Mutating a minibinder against a YcnI-like protein

The target is a YcnI-like domain-containing protein from Gammaproteobacteria.

Target sequence: MKKLTTAILASTVMGLSFSGSVSAHASLETPSAEVGSTYKGVMRIGHGCEGSATQVVRIELPLELRRVKPMPKPGWKLETVSKKLDTPFDYYGKTITEDVREIIWSGGNLEDGHYDEFVFRGKVAGEADQVLHLSTTQECVKGENSWTQIPAPGQDSHDLKRPAPQLKLVTSHEHKH

Starting binder sequence: PPPLALLGYSPRVLRKRLQRLARAAEDPDVTIYFYDPDGDDATLVERTPESFTPEERALLRAAQ

Predicted structure:
């Protein structure tokens, strides 16, 4: 019996070693959307801020994502910021004069070694070949990661240290990713 | 409407959250909505300056 307990503990240590690797920028699971469709956004967060845990995730929404509804997350508080529109639009017979511009999940504790997803959905407006930017900020126990850089015209986003996640708009006839 | 959850944040994160709320409260074109993910009925509740607790107001004064 004592030998089995020792073997279990050794296996646990090895398992923790394998789970220490994390990758990647904040990013959308699906980086393209058809104009006129309902888009399910999944913002992926793969690490904290220089080892400290994430307590707030904020997503700034482009005007072309309309009527966004965020998904509540257990253990997190959820807020939205809505702003009056300079250009109201009609939506199923109702004139929309304000819309969601920012989603905030807060009060959680996403450890640096853990992965999580922050989910929302919205209606896609705009035009095919347009690239939208969903500036995303992690506020951590210490520091922050601001995925807010937008490439200049002609600049490759891969040259940026913390690029804002991108959503490319496509027609229903384009090949999907 | 229920206040923002103040417990569980680091002091820095809490100050930034309250400062953002205070700035939004000064803009008549901006409305903040709160969702209670732990309630029996998840509801959208408008968050206004009148809903700030004395603790929140004290923290905002200290952060300014």

All structures here are computed rather than measured, so every effect on binding drawn from them is a prediction.

1. Does Arg20Asn, in the binder's first helix, help or hurt? Result: Neither, as predicted, and the starting design remains the running best. Arg20 forms a salt bridge with target Glu102 but also lies against the like-charged target Arg58. The shorter, neutral Asn20 only grazes Arg58, so giving up an attraction and a repulsion together may even out.

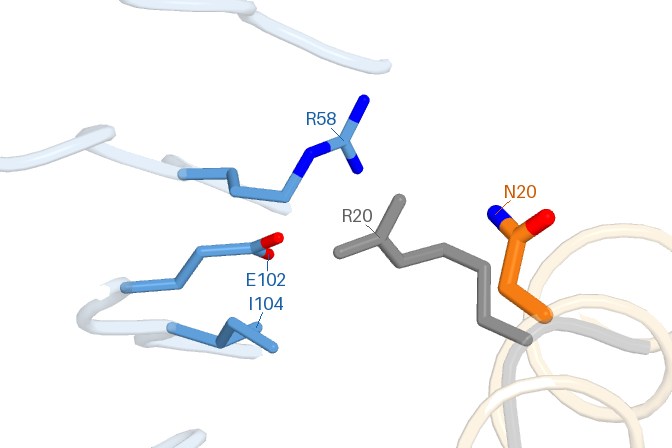
Arg20Asn near target Arg58, Glu102 and Ile104, with the old side chain gray, the new one orange and target residues blue. Only one of the repeated predictions is pictured each time, with dashes for its possible hydrogen bonds; the text follows the consensus of the predictions, so the two can differ.

2. Does Tyr33Gly, in the first strand, make the binder stickier? Result: No, it is predicted to be less sticky, and is dropped. Tyr33 pairs its backbone with target Thr80, rests on target Ser82 and hydrogen-bonds to target Glu98. With glycine the binder cannot be placed reliably. Glycine removes the side chain and also loosens the backbone, which plausibly weakens the pairing between binder and target strands.

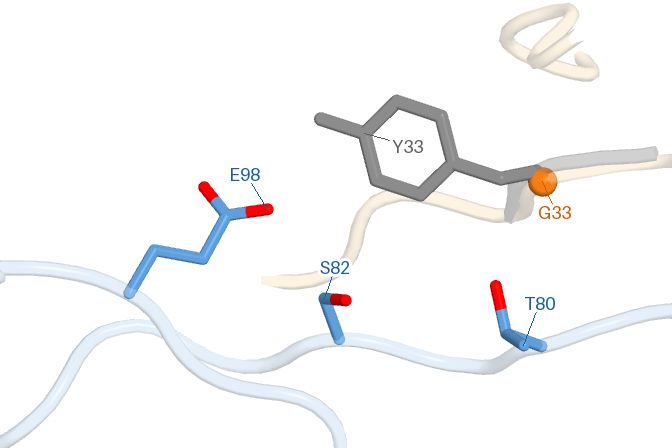
Tyr33Gly with target Thr80, Ser82 and Glu98.

3. Before the loop mutation Ser10Phe goes on an order sheet, does it hurt binding? Result: No, it is modelled as essentially neutral, and the running best stands. Ser10 has a backbone hydrogen bond to target Gln55, whereas Phe10 finds no lasting partner. Binder Tyr9 also lets go of target Ser106, and binder Phe34 of target Lys77. These contacts appear to matter little here.

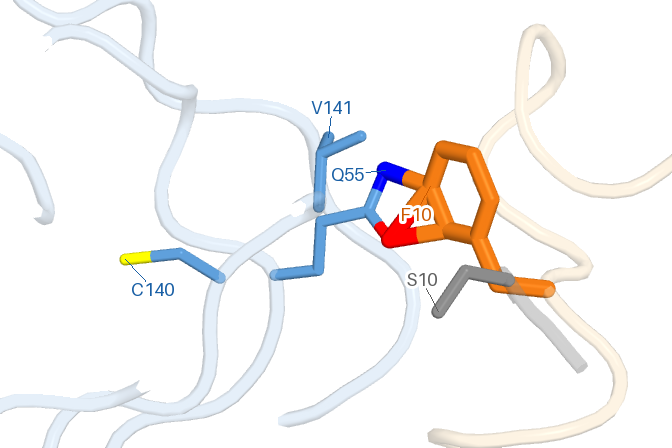
Ser10Phe with target Gln55, Cys140 and Val141.

4. Is the binder improved by Arg17Trp with Tyr35Leu? Result: It appears not; predicted binding worsens, and neither is kept. In the first helix, Arg17 forms a salt bridge with target Glu79 and leans on target Ile104. In the first strand, Tyr35 lies against target Leu78 and pairs with its backbone. The candidate has no dependable bound structure, so the blame could lie with the bulky tryptophan, the lost tyrosine ring or both.

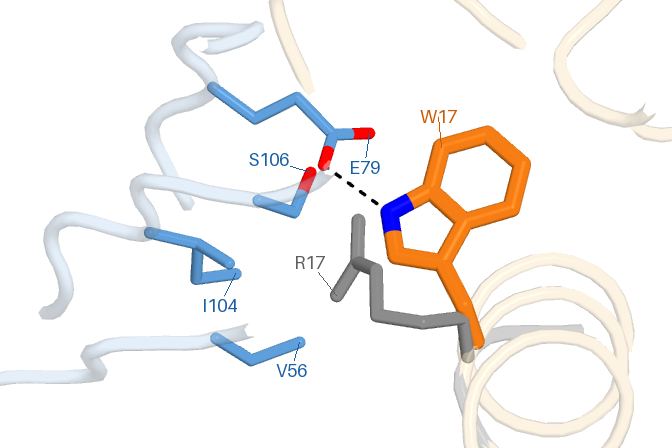
Arg17Trp with target Val56, Glu79, Ile104 and Ser106.

5. Is Arg17Glu favourable or unfavourable for binding? Result: Favourable in the prediction, and it becomes the running best. Position 17 gives up its salt bridge with target Glu79, and Glu17 touches target Val56 while sitting close to that same acid. This looks costly, but new salt bridges form around it: binder Arg20 with target Glu79, and binder Arg12 and Lys16 with target Glu139. Arg20 also stops pressing on target Arg58. An acid amid this very positive helix may let its neighbours find better partners.

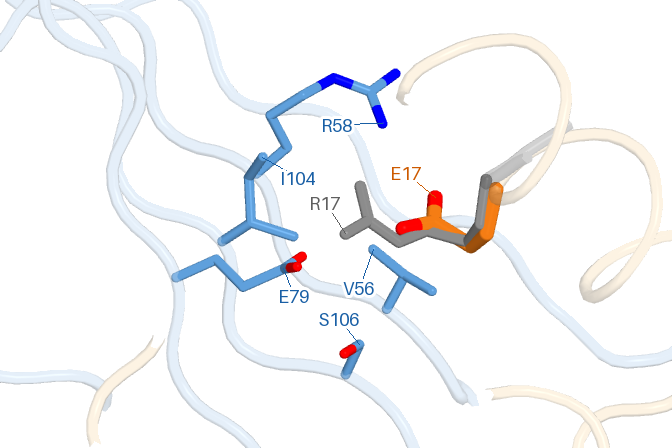
Arg17Glu with target Val56, Arg58, Glu79, Ile104 and Ser106.

6. Do Leu7Tyr and Val30Gln together help or hurt? Result: They hurt predicted binding greatly and are discarded. Leu7, in the loop before the first helix, rests on target Lys77, and Val30, in the first strand, on target Lys83. Nonpolar side chains suit the hydrocarbon stems of lysines, and larger, more polar ones may fit less well. The candidate's placement is too uncertain to confirm this or to separate the mutations.

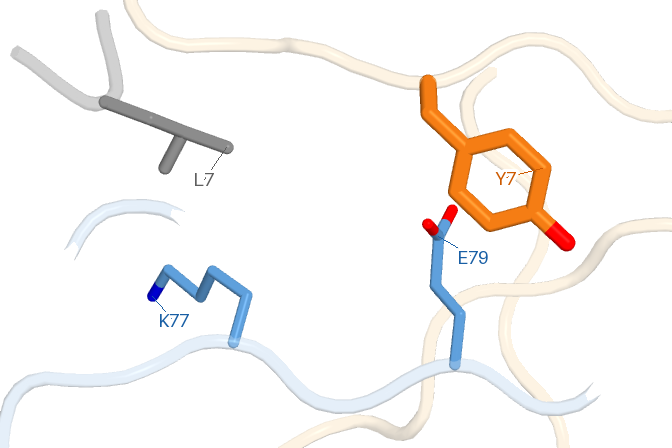
Leu7Tyr, overlaid on the earlier design's pose, with target Lys77 and Glu79.

7. Do Ile32Val and Leu44Phe make the binder stickier? Result: Yes, it is predicted to be stickier, and both join the running best. In the first strand, Ile32 lies against target Glu79 and Val81, which the smaller Val32 only brushes. In the second strand, Leu44 has no stable contact, but Phe44 reaches target Pro70, Leu78 and Thr80. An aromatic ring covering this largely nonpolar patch is a likely gain, although neither mutation is tested alone.

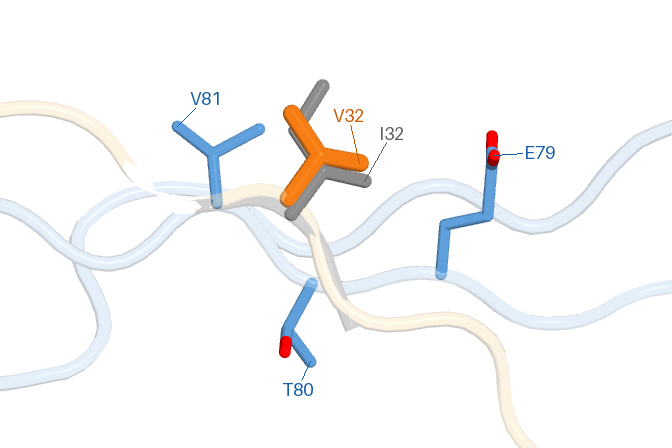
Ile32Val with target Glu79, Thr80 and Val81.

8. Before Leu21Val and Phe34Ile are ordered, do they hurt binding? Result: No, they are actually expected to help, and both are carried forward. Helix position 21 just skims target Glu79 with either residue. In the first strand, Phe34 touches target Lys77 and Glu79, while Ile34 keeps only Glu79. Binder Leu7, Arg12 and Val13 also lose some packing, so the contacts do not explain the improvement.

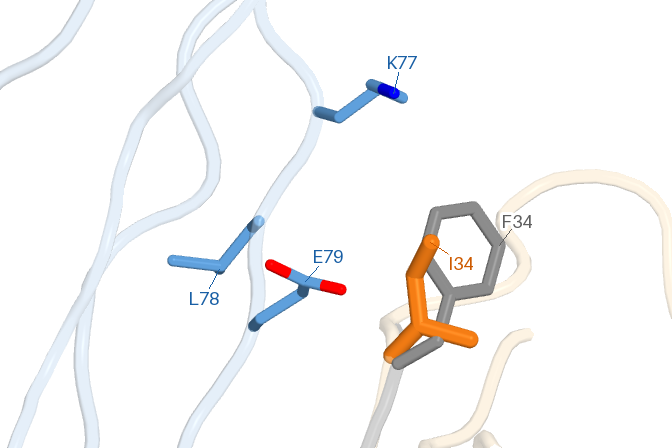
Phe34Ile with target Lys77, Leu78 and Glu79.

9. Is the binder improved by Leu14Val, Glu17Thr and Pro28Met? Result: It appears not; computed binding worsens sharply, and the running best is unchanged. Glu17 by now touches target Val56 and forms a salt bridge with target Arg58, despite nearby target acids Glu79 and Glu139. Helix residue Leu14 and loop residue Pro28 merely graze target Lys77 and Lys84, respectively. No trustworthy complex emerges for the candidate. Threonine cannot keep the salt bridge, and two beta-branched residues may unsettle the helix, but the individual effects are unknown.

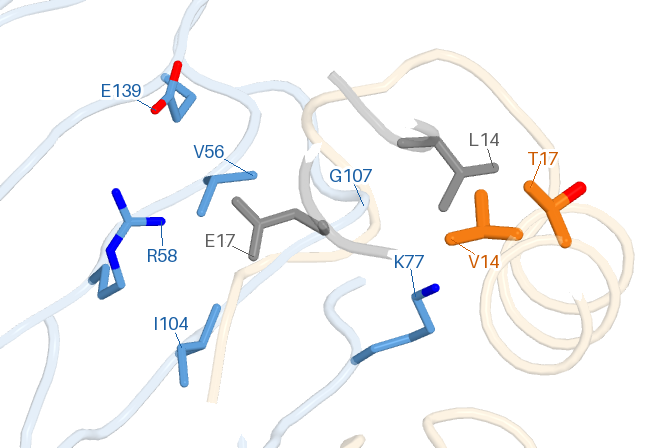
Glu17Thr and Leu14Val, overlaid on the earlier design's pose, with target Val56, Arg58, Lys77, Ile104, Gly107 and Glu139.

10. Is Thr31Leu favourable or unfavourable? Result: Strongly unfavourable in the prediction, so Thr31 stays. This first-strand residue makes a backbone-to-backbone hydrogen bond with target Ser82, and with leucine the binder finds no convincing position. Leucine has the same backbone groups, so the side chain evidently matters. Beta-branched threonine favours an extended strand and may hold the backbone ready for pairing.

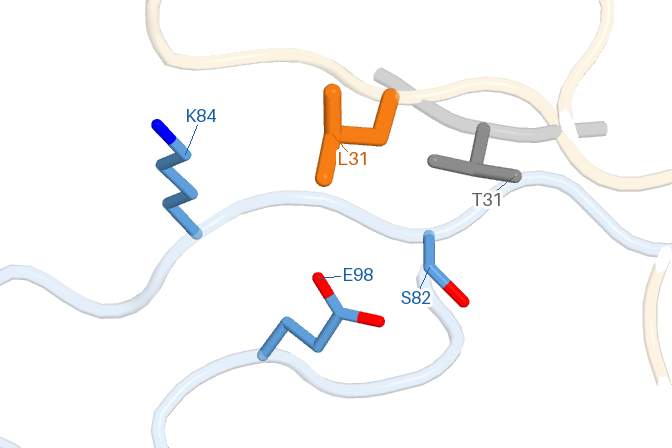
Thr31Leu with target Ser82, Lys84 and Glu98.

11. Do Ser10Thr, Gln19Glu and Tyr33Asn help or hurt? Result: They help predicted binding, giving a new running best. Thr10 loses the hydrogen bond that Ser10 makes to target Gln55, and helix position 19 has no regular target contact either way. Asn33 gives up tyrosine's packing on target Ser82 but keeps the backbone pairing with target Thr80, suggesting that glycine's problem was flexibility more than the missing ring. The binder's opening loop also shifts: Gly8 trades target Gln55 for a backbone bond with target Gly107, while Leu6 meets target Gly75 and Leu7 meets target Asn109. This grip may explain the gain, though no single mutation can be credited.

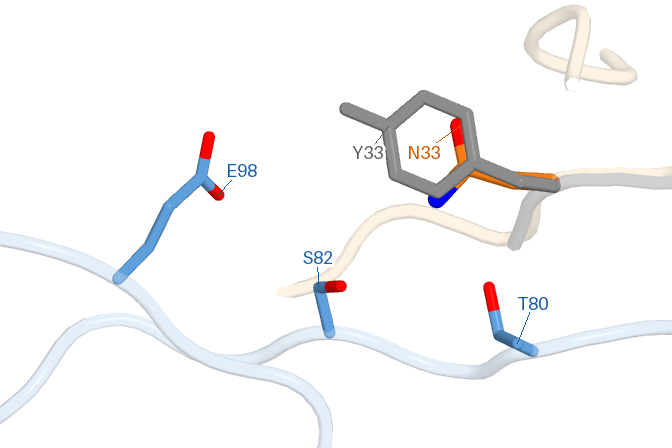
Tyr33Asn with target Thr80, Ser82 and Glu98.

12. Do Ile34Phe and Glu50Asp make the binder stickier? Result: No, it is modelled as far less sticky, and both are left behind. Ile34 touches target Glu79, and Phe34 adds target Lys77; loop position 50 has no steady partner before or after. Binder Thr10 bonds to target Gln55, and the opening loop loses its new hold on target Gly75, Gly107 and Asn109. That rearrangement may be the cost, but its trigger is unclear.

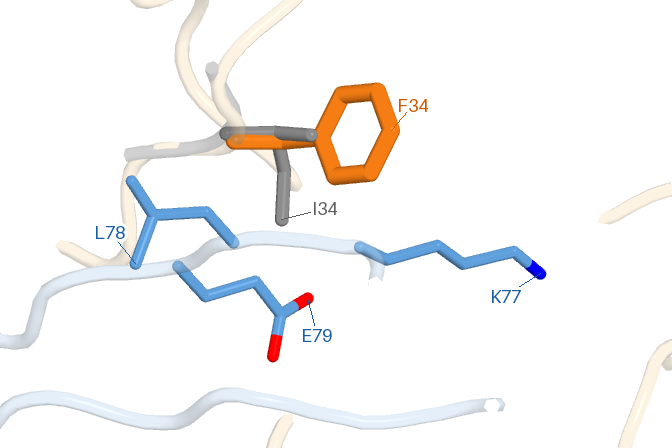
Ile34Phe with target Lys77, Leu78 and Glu79.

13. Before Leu7Ala and Ile34Phe go on an order sheet, do they hurt binding? Result: No, the pair is predicted to be essentially neutral, and the running best stays. Ala7 gives up leucine's contact with target Asn109 and only brushes target Gly107. Phe34 again adds target Lys77 to its contact with Glu79, but the bond from binder Gly8 to target Gly107 survives. Phe34 is therefore tolerated in some settings, and the loop's backbone bond may matter more than the Leu7 side chain.

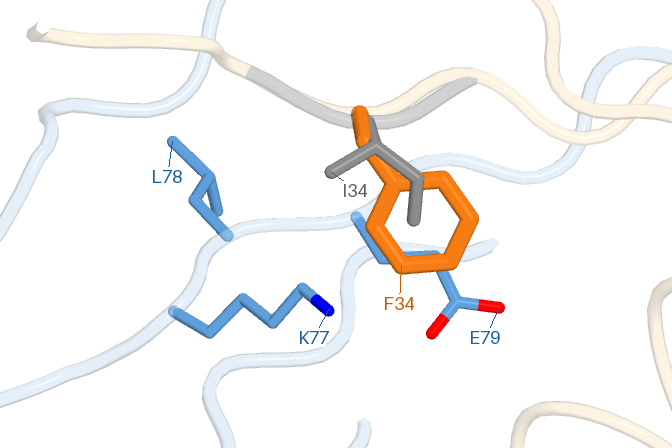
Ile34Phe beside target Lys77, Leu78 and Glu79.

14. Is the binder improved by Leu4Gly, Ala5Ser and Ile34Phe? Result: It appears not; predicted binding is much worse, and none is adopted. In the opening loop, Leu4 rests on target Lys77, which Gly4 scarcely reaches, and position 5 holds no contact either way. Phe34, like Ile34, touches target Glu79. As in candidate 12, the loop loses its hold on target Gly75, Gly107 and Asn109 and bonds to target Gln55. A more flexible loop, perhaps together with Phe34, could favour that switch.

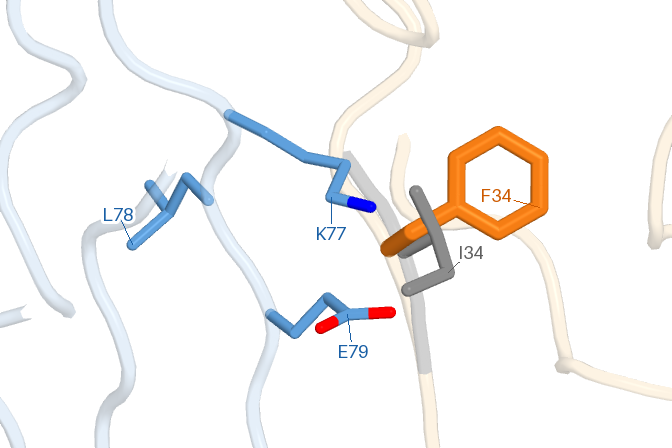
Ile34Phe near target Lys77, Leu78 and Glu79.

15. Are Leu7Asn, Tyr35Glu and Phe44Trp together favourable or unfavourable? Result: Unfavourable for computed binding, so the running best is retained. Asn7 loses leucine's contact with target Asn109. Glu35 keeps the pairing and packing with target Leu78 but loses tyrosine's contact with target Pro72. Trp44 covers the same patch as Phe44, plus target Glu79. Elsewhere, binder Gly8 loses its bond to target Gly107, and binder Glu17 loses a salt bridge it has by now formed with target Lys77. These losses seem to outweigh the larger ring's reach, though the mutations cannot be judged separately.

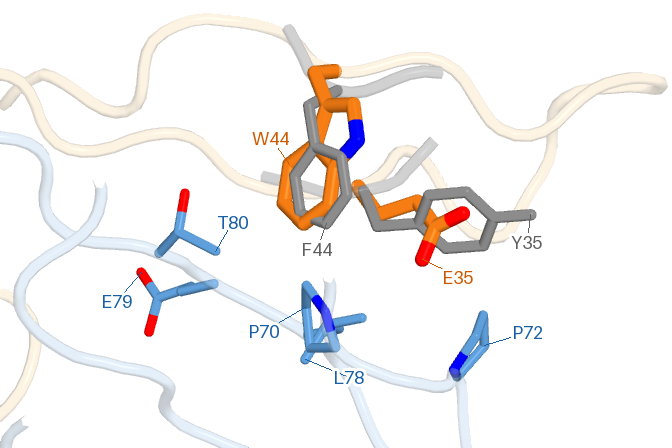
Phe44Trp and Tyr35Glu with target Pro70, Pro72, Leu78, Glu79 and Thr80.

The best design overall is candidate 11, which carries Ser10Thr, Arg17Glu, Gln19Glu, Leu21Val, Ile32Val, Tyr33Asn, Phe34Ile and Leu44Phe. It is predicted to bind far better than the starting design, and its interface is modelled with confidence.

Final binder sequence: PPPLALLGYTPRVLRKELERVARAAEDPDVTVNIYDPDGDDATFVERTPESFTPEERALLRAAQ

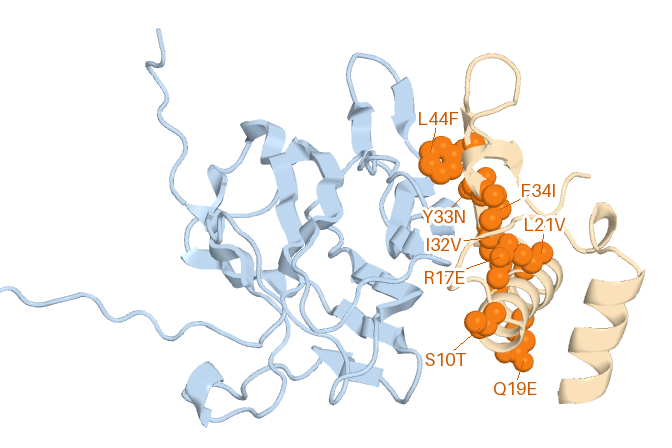
The whole final complex, with the target pale blue, the binder pale orange and side chains that differ from the start as orange spheres.

For this target, the predictions favour a binder strand whose backbone pairs with the target's: binder Asp29, Thr31, Asn33 and Tyr35 with target Lys84, Ser82, Thr80 and Leu78, respectively. They prefer threonine to leucine at 31 and disfavour glycine at 33, although that position needs no ring. The favoured design has compact, branched side chains at 30, 32 and 34, and aromatic rings at 35 and 44 over the patch around target Pro70, Pro72 and Leu78.

On the binder's helix, the predictions favour glutamate at 17, facing target Lys77, flanked by positive Lys16 and Arg20, which pair with target Glu139 and Glu79. In the opening loop, they favour nonpolar Leu4 and Leu6 against target Lys77, with binder Gly8 bonded to the backbone of target Gly107. Every candidate that loses this bond is predicted to bind worse, so combinations that disturb the loop are best avoided, even when they add contacts elsewhere.